The target was UPF0102 protein C3V36_10040 from Eubacteriales.

Target sequence: MTSKKAEQLKTAAAKGTEKTAETSVGKGRIYEKQAAAYIKALGYQIREQNFRCFYGEIDLIAQKEKDLFFIEVKGQKQDYQAEMKINHAKRQRILNASAEYLRRQNLWQDYTVHYDVVVITGSQIHYYSNAFEW

Starting nanobody binder (both chains numbered sequentially): QVQLVETGGGLVQPGGSLRLSCTASGFTSSSNIRTWYRQAPGKQRELVAVISGDGSYTNYTDSVRGRFTISRDNTKNMVYLQMNSLKPEDTAVYYCNVLGSRSWGQGTQVTVSS

This is the structural model for those sequences.
């Protein structure tokens, strides 16, 4: 997976905000299915989809060897970056949910942990590593 | 390279208290989630407590809940484990770490014995 190059993401289509509830739910499920298939094709094992707990939620949790990946699925990279820059609480909910997942699964030691984003625009799928460092 | 130093262990009577400290340097962590583990003789290392970067999430293994308190001082990059009402079963080497790190410090021995 290459860098978090944002230059193409500055194109005018940096939105995908409010949609009808039915449309948004339908697109979200489609994006999540596409992301899961893409992650499997990269050789990752899907551990869980749509993990939810009191502290927050995570769209996809995957593993490859001793690496664990907590992955968010978005329609535009700029939407995720804006959420993380201006909504510290959203970032903390993802981190707290991942901590709870690791506790429940007893996966605290001997793993490297990653917080990544999959962006789906039309038929294009892009994987971005280290999303909290954007 | 991550360097982890645990201090504050010792010999204590049952029912006593100890406060462990963790200094860490040379690390960069996207989550900044800090942990305490312990390892008793002949057993695997187990998680004891966890604290998120801003302190909004804490959790404990069931056997220490209500007796141990994890806390942090981000201005000093310090993490603490206050251990109260200690039991012989708490005897172990205690280690701190940062989530996702595979490096370990030397740990600090806690021995609870009458």
């Amino acid at each position: 997976m290459t860098s978090k190059k944002a230059e193409q993401l500055k194109t005018a289509a940096a939105k995908g905000t409010e949609k009808t509830a039915e449309t948004s739910v339908g697109k979200g499920r489609i994006y999540e299915k596409q992301a899961a298939a893409y992650i499997k094709a990269l050789g990752y094992q899907i551990r869980e989809q749509n993990f939810r707990c009191f502290y927050g939620e995570i769209d996809l949790i995957a593993q490859k060897e001793k690496d664990l990946f907590f992955i968010e699925v978005k329609g535009q990279k700029q939407d995720y970056q804006a959420e993380m820059k201006i909504n510290h609480a959203k970032r903390q909910r993802i981190l707290n949910a991942s901590a709870e997942y690791l506790r429940r699964q007893n996966l605290w030691q001997d793993y490297t942990v990653h917080y990544d984003v999959v962006v789906i625009t039309g038929s294009q799928i892009h994987y971005y590593s280290n999303a909290f460092e954007w | 390279q991550v360097q982890l130093v645990e201090t504050g262990g010792g010999l204590v009577q049952p029912g006593g208290s100890l406060r462990l400290s963790c200094t860490a340097s040379g690390f960069t962590s996207s989550s900044n989630i800090r942990t305490w583990y312990r390892q008793a003789p002949g057993k695997q290392r187990e998680l004891v407590a966890v604290i998120s970067g801003d302190g909004s999430y804490t959790n404990y293994t069931d056997s220490v809940r209500g007796r141990f308190t994890i806390s942090r001082d981000n201005t000093k990059n310090m993490v603490y484990l206050q251990m109260n009402s200690l039991k012989p079963e708490d005897t172990a080497v205690y280690y701190c770490n940062v989530l996702g790190s595979r490096s370990w410090g030397q740990g600090t021995q806690v021995t609870v014995s009458s």

All structures and effects described here were predicted, and none rests on a binding measurement.

Round 1 changed the starting binder, which served as the first template, from V to P at position 50, Y to L at position 57 and R to N at position 102. The variant was predicted to destabilize the complex severely. In the template, CDR2 residue V50 rested against target W108, while Y57 lay over target Y55, N96, A99 and E100 and hydrogen-bonded to E100. R102 in CDR3 formed hydrogen bonds with target T112 and the K66 backbone. The variant could not be placed reliably, and the damage could not be assigned to any one substitution.

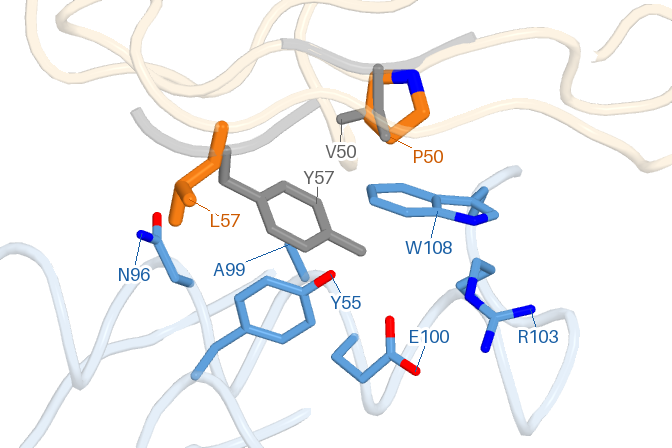
Y to L at position 57 and V to P at position 50, overlaid on the earlier pose near target Y55, E100 and W108, with old side chains gray, new ones orange and target residues blue. Here and below, any dashes link polar atoms that lie close in one sampled model; the description keeps to bonds found in a majority of the models.

In round 2, I to V at position 33, S to G at position 52 and Y to F at position 57 together underperformed in silico. Binder I33, in CDR1, had only grazed target L95, A99, W108 and Y115, and S52 had been marginally in contact with target Q92 and N96. Phenylalanine kept the ring at position 57 but lacked the hydroxyl available to bond with target E100. That loss may have contributed, although the new pose was too uncertain to tell.

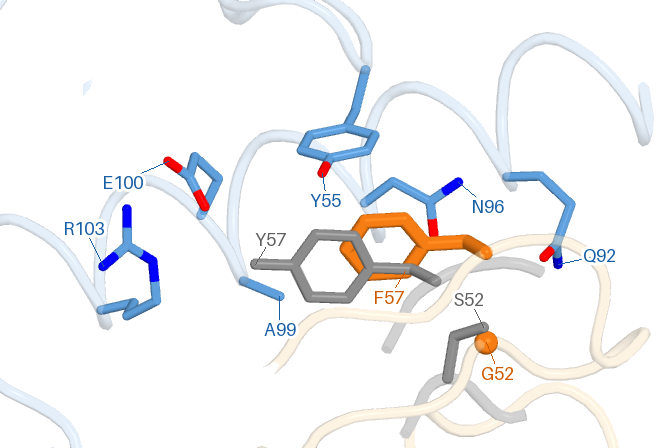
Y to F at position 57 and S to G at position 52, with target Y55, Q92, N96 and E100.

Round 3 combined S to V at position 30, S to E at position 52 and Y to F at position 57, and was predicted to diminish binding sharply. Binder S30 had contacted target E133. Besides removing hydroxyl groups, the substitutions put a longer, charged side chain where S52 had sat close to the target helix bearing Q92 and N96. Crowding there was plausible, but no dependable binding mode emerged.

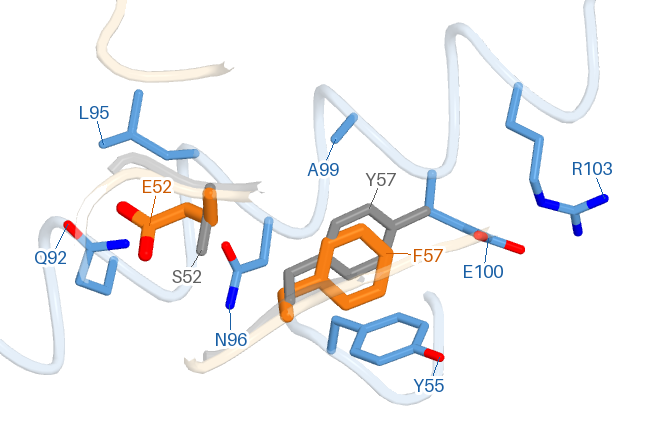
Y to F at position 57 and S to E at position 52, overlaid on the earlier pose beside target Q92, N96 and E100.

Round 4 made a single CDR3 substitution, L to I at position 99, which underperformed the template in silico. The leucine had nestled against target L102, W108 and V113. Isoleucine retained L102 and W108 but exchanged V113 for W134, and binder S29 gained a hydrogen bond to the W134 backbone. Since the two side chains are equally large and both nonpolar, the result suggested that this patch was sensitive to shape, with branching near the backbone fitting less well.

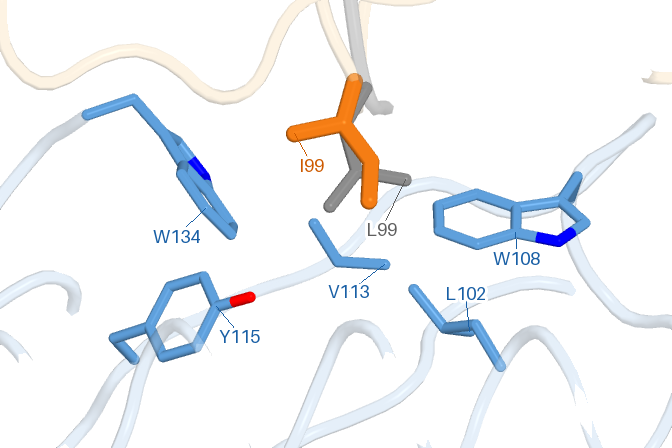
L to I at position 99, among target L102, W108, V113 and W134.

With L to D at position 99, round 5 was predicted to destabilize the complex greatly. Leucine's contacts with target L102, W108 and V113 gave way to an unresolved pose. A carboxylate is costly to strip of water, and these side chains offered no compensating charge, which probably explained why aspartate fared worse than isoleucine.

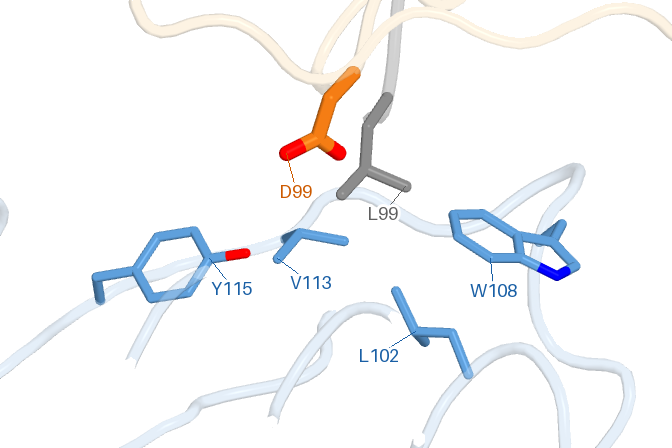
L to D at position 99, overlaid on the earlier pose with target L102, W108 and V113.

Round 6 introduced Y to K at position 57 and was predicted to diminish binding. The nanobody adopted a different pose, in which the lysine hydrogen-bonded to the backbone of target N130, leaving the tyrosine's site around target Y55, N96, A99 and E100. A positive charge that might have paired with E100 was apparently no replacement for the broad aromatic surface.

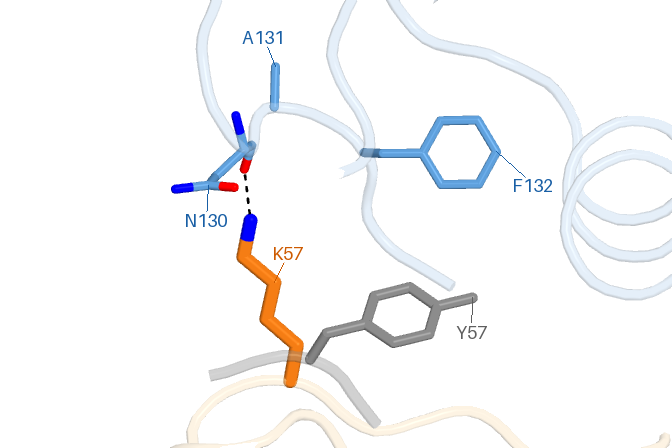
Y to K at position 57, with the old binder overlaid on the new pose near target N130, A131 and F132.

Round 7 paired I to V at position 33 with Y to F at position 57, and underperformed by a wide margin in silico. These substitutions shortened a side chain at the edge of target L95 and A99 and removed the hydrogen-bonding group facing target E100. The pair did worse here than alongside glycine at position 52 in round 2, but neither variant had a trustworthy pose, so contacts could not explain the difference.

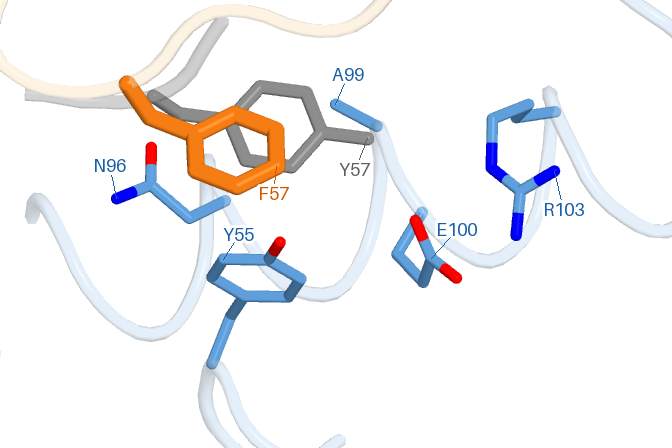
Y to F at position 57, overlaid on the earlier pose with target Y55, N96, A99 and E100.

In round 8, Y to G at position 57, L to D at position 99 and G to Y at position 100 were predicted to diminish binding drastically. The binder lost its CDR2 ring and gained a bulky residue where G100 had skimmed target Y111, T112 and V113. Its position on the target became uncertain. Aspartate at position 99 had been highly unfavorable alone, so the other substitutions could not be judged.

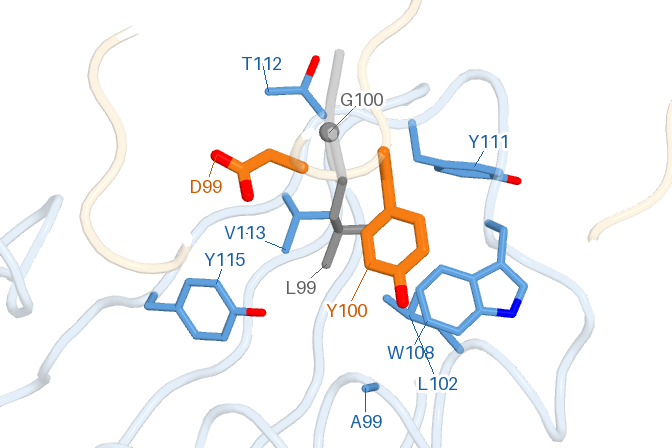
G to Y at position 100 and L to D at position 99, overlaid on the earlier pose near target L102, W108, Y111 and V113.

Round 9 altered CDR2 with S to L at position 56 and N to H at position 59, and was predicted to stabilize the complex. Binder S56 had hydrogen-bonded to target N96; the leucine only brushed Y55 and N96, and binder D54 took up a hydrogen bond to N96. At position 59, histidine gave up asparagine's bond to target E100, kept the contact with R103 and added W108. Framework contacts from T35 to target W108 and from Y37 to target Q109 loosened. The imidazole ring may have suited the flat faces of arginine and tryptophan, though neither substitution was tested alone. This variant became the template.

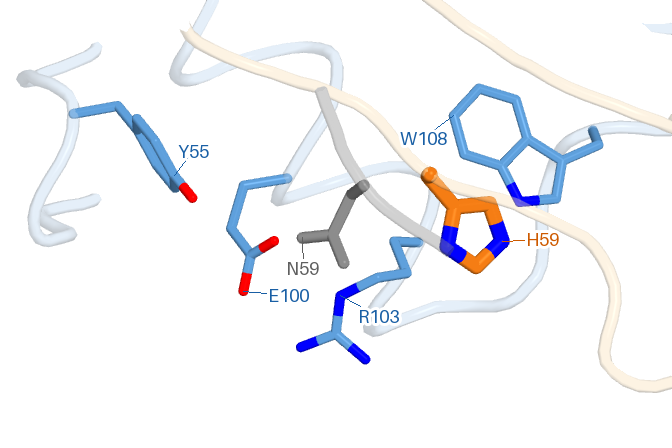
N to H at position 59, with target E100, R103 and W108.

Round 10 replaced D with T at position 54, and a large drop in binding was predicted. The aspartate's hydrogen bond to target N96 disappeared, and threonine rested against target Q92 instead. The uncharged, branched side chain probably complemented this polar stretch of helix less well, although the lost bond might not account for the whole effect.

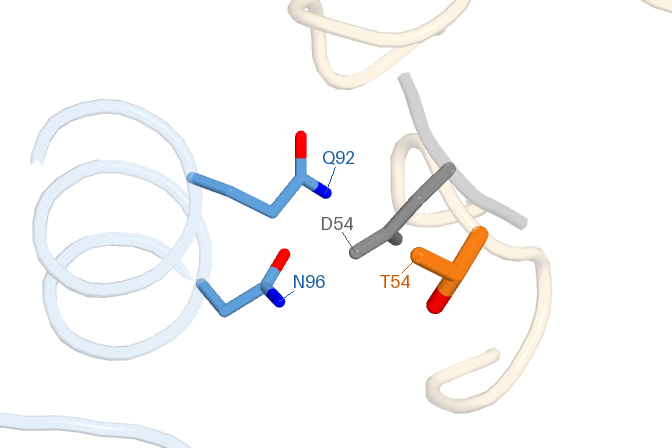
D to T at position 54, beside target Q92 and N96.

The substitutions in round 11, D to Y at position 54, G to S at position 100 and S to A at position 101, underperformed in silico. Binder Y54 reached target H88 and Q92 and hydrogen-bonded to H88, at the expense of the bond to N96. Binder S100 touched target V113 more firmly than glycine had, position 101 still made no lasting contact, and binder H59 lost target W108. The new contacts seemingly did not repay those lost.

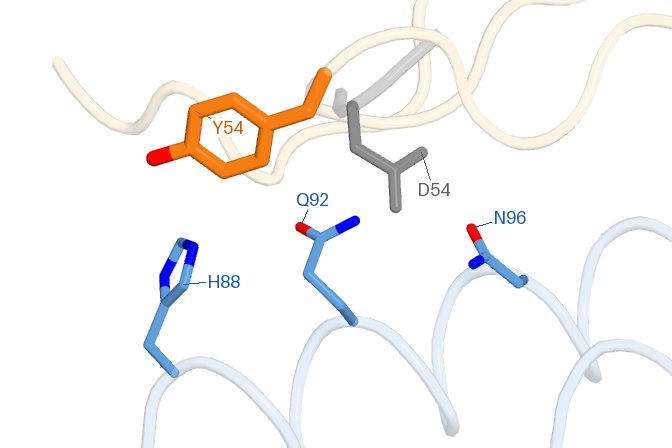
D to Y at position 54, with target H88, Q92 and N96.

Round 12 brought Y to R at position 57, L to D at position 99 and R to D at position 102, and was predicted to destabilize the complex severely. In the template, binder Y57 had hydrogen-bonded to target E100 and the A99 backbone, L99 had occupied the nonpolar patch at target W108, and R102 had bonded to target T112. No credible arrangement was found for the variant, consistent with the earlier results for charged residues at positions 57 and 99.

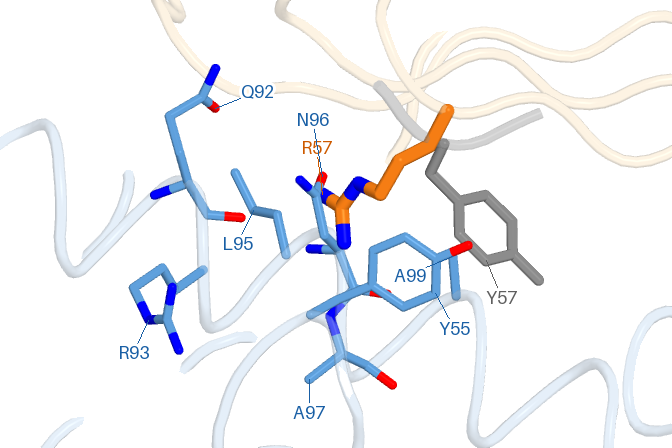
Y to R at position 57, overlaid on the earlier pose near target Y55, Q92, N96 and A99.

Round 13, with F to M at position 27 and V to Y at position 50, left predicted binding essentially unchanged. Binder M27 reached target W134, whereas phenylalanine had made no stable contact, and Y50 added target A99 to valine's contact with W108. Binder T28 and S29 gained hydrogen bonds to target W134 and R91, respectively. However, binder Y37 lost its bond to the target W108 backbone, D54 lost its bond to N96, and Y57 drew away from A99. Gains and losses appeared to cancel, and the template was retained.

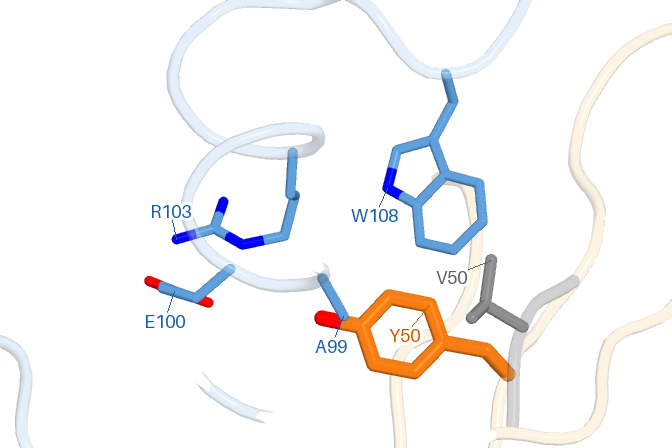
V to Y at position 50, with target A99, E100, R103 and W108.

In round 14, S to I at position 31 outperformed the template in silico. The serine, in CDR1, had lain just within reach of target H88, R91, Q92 and L95, while isoleucine settled against R91 and Q92. Those residues have polar tips but hydrocarbon stems, and a larger nonpolar side chain probably filled the space beside them. The substitution was carried forward.

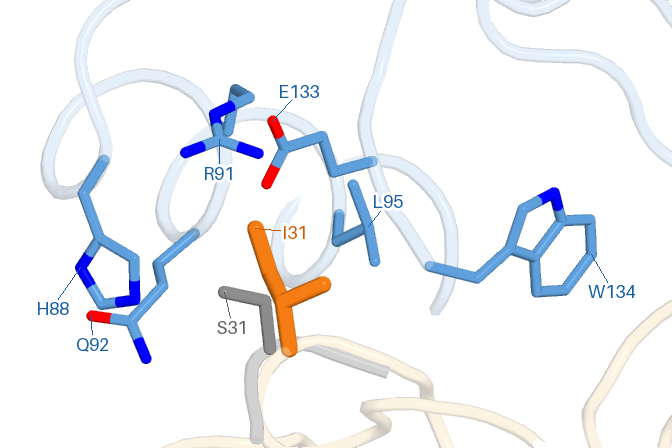
S to I at position 31, near target H88, R91, Q92 and L95.

Round 15 comprised N to E at position 32, V to T at position 50 and G to Y at position 100, and was predicted to diminish binding substantially. Binder positions 32 and 50 kept their respective contacts with target W134 and W108. Y100 contacted W134, whereas glycine had lightly touched target Y111, T112 and V113. Binder Y37 and L99 gained contacts with target Q109 and V113, while H59 lost W108. These shifts did not explain so large a decline, although added polarity beside the target tryptophans could have played a part.

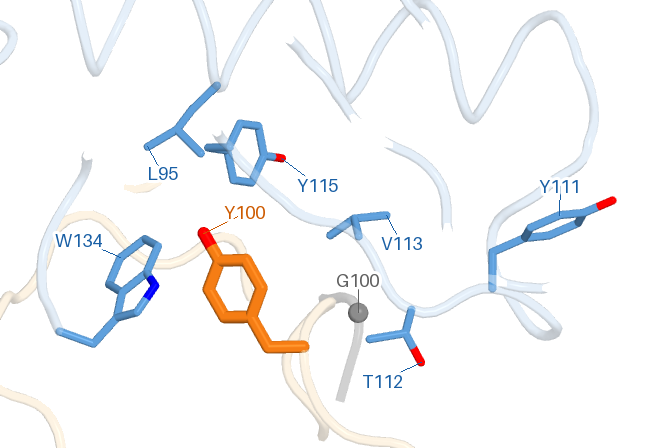
G to Y at position 100, with target Y111, T112, V113 and W134.

In round 16, I to L at position 31, T to I at position 58 and S to T at position 101 were predicted to boost binding. Binder L31 kept target R91 and Q92 and extended to H88, F132 and W134. Nearby, binder T28 gained a hydrogen bond to target E133, S29 met W134, and N32 formed a backbone-to-backbone hydrogen bond with W134. Position 58 remained away from the target, and binder T101 made only a glancing contact with target Y111. The pattern suggested that leucine seated CDR1 between the helix and the target's C-terminal end, but its contribution was not isolated. All three substitutions entered the template.

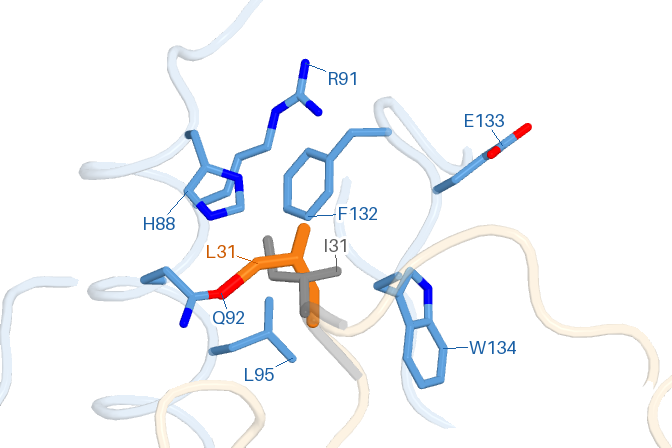
I to L at position 31, among target H88, R91, Q92, F132 and W134.

Round 17 introduced L to H at position 31 and I to H at position 33, and strongly underperformed in silico. Of leucine's partners, binder H31 kept only target R91. Binder I33 had rested on target L95 and A99; H33 contacted L95 and N96 and hydrogen-bonded to the L95 backbone. Binder T28 lost its bond to target E133, and S29 lost both E133 and W134. The rigid, polar rings probably fitted less well than the aliphatic side chains, loosening CDR1 despite the new bond.

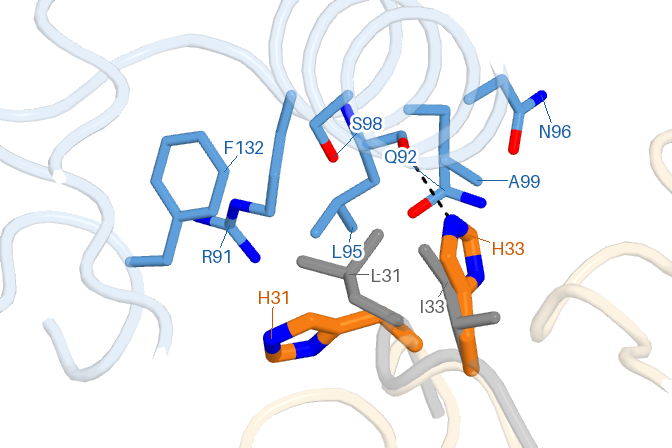
L to H at position 31 and I to H at position 33, with target R91, L95, N96 and A99.

Round 18 combined T to I at position 28, L to S at position 31 and H to N at position 59, and was predicted to destabilize the complex. Binder I28 could not maintain threonine's hydrogen bond to target E133, and S31 was left with faint contacts to target H88, Q92 and L95. Binder N59 lost target W108 and scarcely reached R103. Binder S29 also lost target E133 and W134, and N32 lost its backbone pairing with W134. Restoring the starting residues at positions 31 and 59 thus coincided with the loss of earlier gains, though the substitution at position 28 may have shared responsibility.

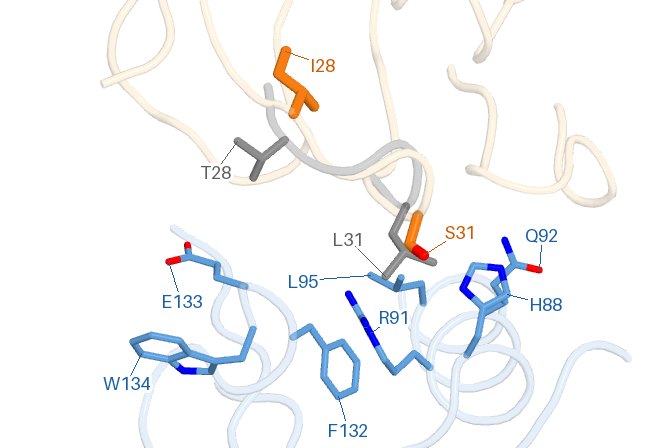
L to S at position 31 and T to I at position 28, near target H88, Q92, E133 and W134.

The round 16 variant was the best design overall and far outperformed the starting nanobody in silico, with a confidently modelled interface. It carried S to L at position 31, S to L at position 56, T to I at position 58, N to H at position 59 and S to T at position 101.

Final sequence: QVQLVETGGGLVQPGGSLRLSCTASGFTSSLNIRTWYRQAPGKQRELVAVISGDGLYIHYTDSVRGRFTISRDNTKNMVYLQMNSLKPEDTAVYYCNVLGTRSWGQGTQVTVSS

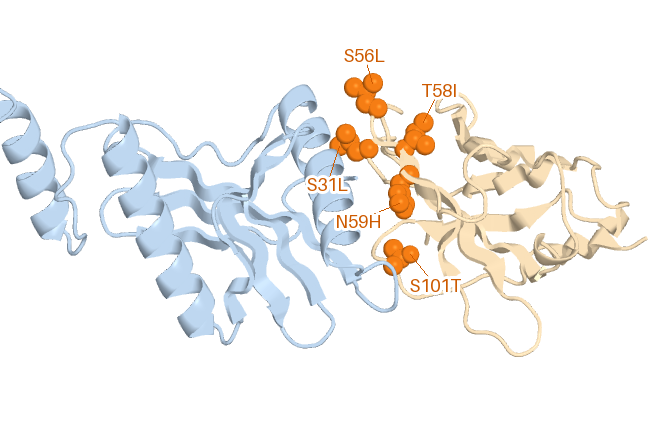
The whole final complex, with the target pale blue, the binder pale orange and side chains that differ from the start shown as orange spheres.

For this target, the predictions favored nonpolar anchors bordered by hydrogen bonds. Binder position 31 did best with a large aliphatic side chain, with leucine in the best design bridging target H88, R91, Q92, F132 and W134 while binder T28 and N32 bonded to target E133 and W134. Position 99 favored leucine against target L102 and W108, and binder L47 and V50 also covered W108. Along the target helix, the predictions favored isoleucine at binder position 33 against L95 and A99, aspartate at position 54 beside Q92 and N96, and tyrosine at position 57 over Y55 and E100. Histidine at position 59, against target R103 and W108, accompanied a predicted gain. Framework Y37 and R45 bonded to target W108 and Q109, and binder R102 to target T112.

Single substitutions argued against aspartate or isoleucine at position 99, lysine at position 57 and threonine at position 54. Evidence from combinations, and therefore less certain, weighed against any other tested replacement of Y57, histidine at positions 31 and 33, and tyrosine in place of G100, whose backbone paired with target V113 in the best design. New contacts generally brought no predicted benefit when established ones were given up in CDR1 or at positions 54, 57 and 99.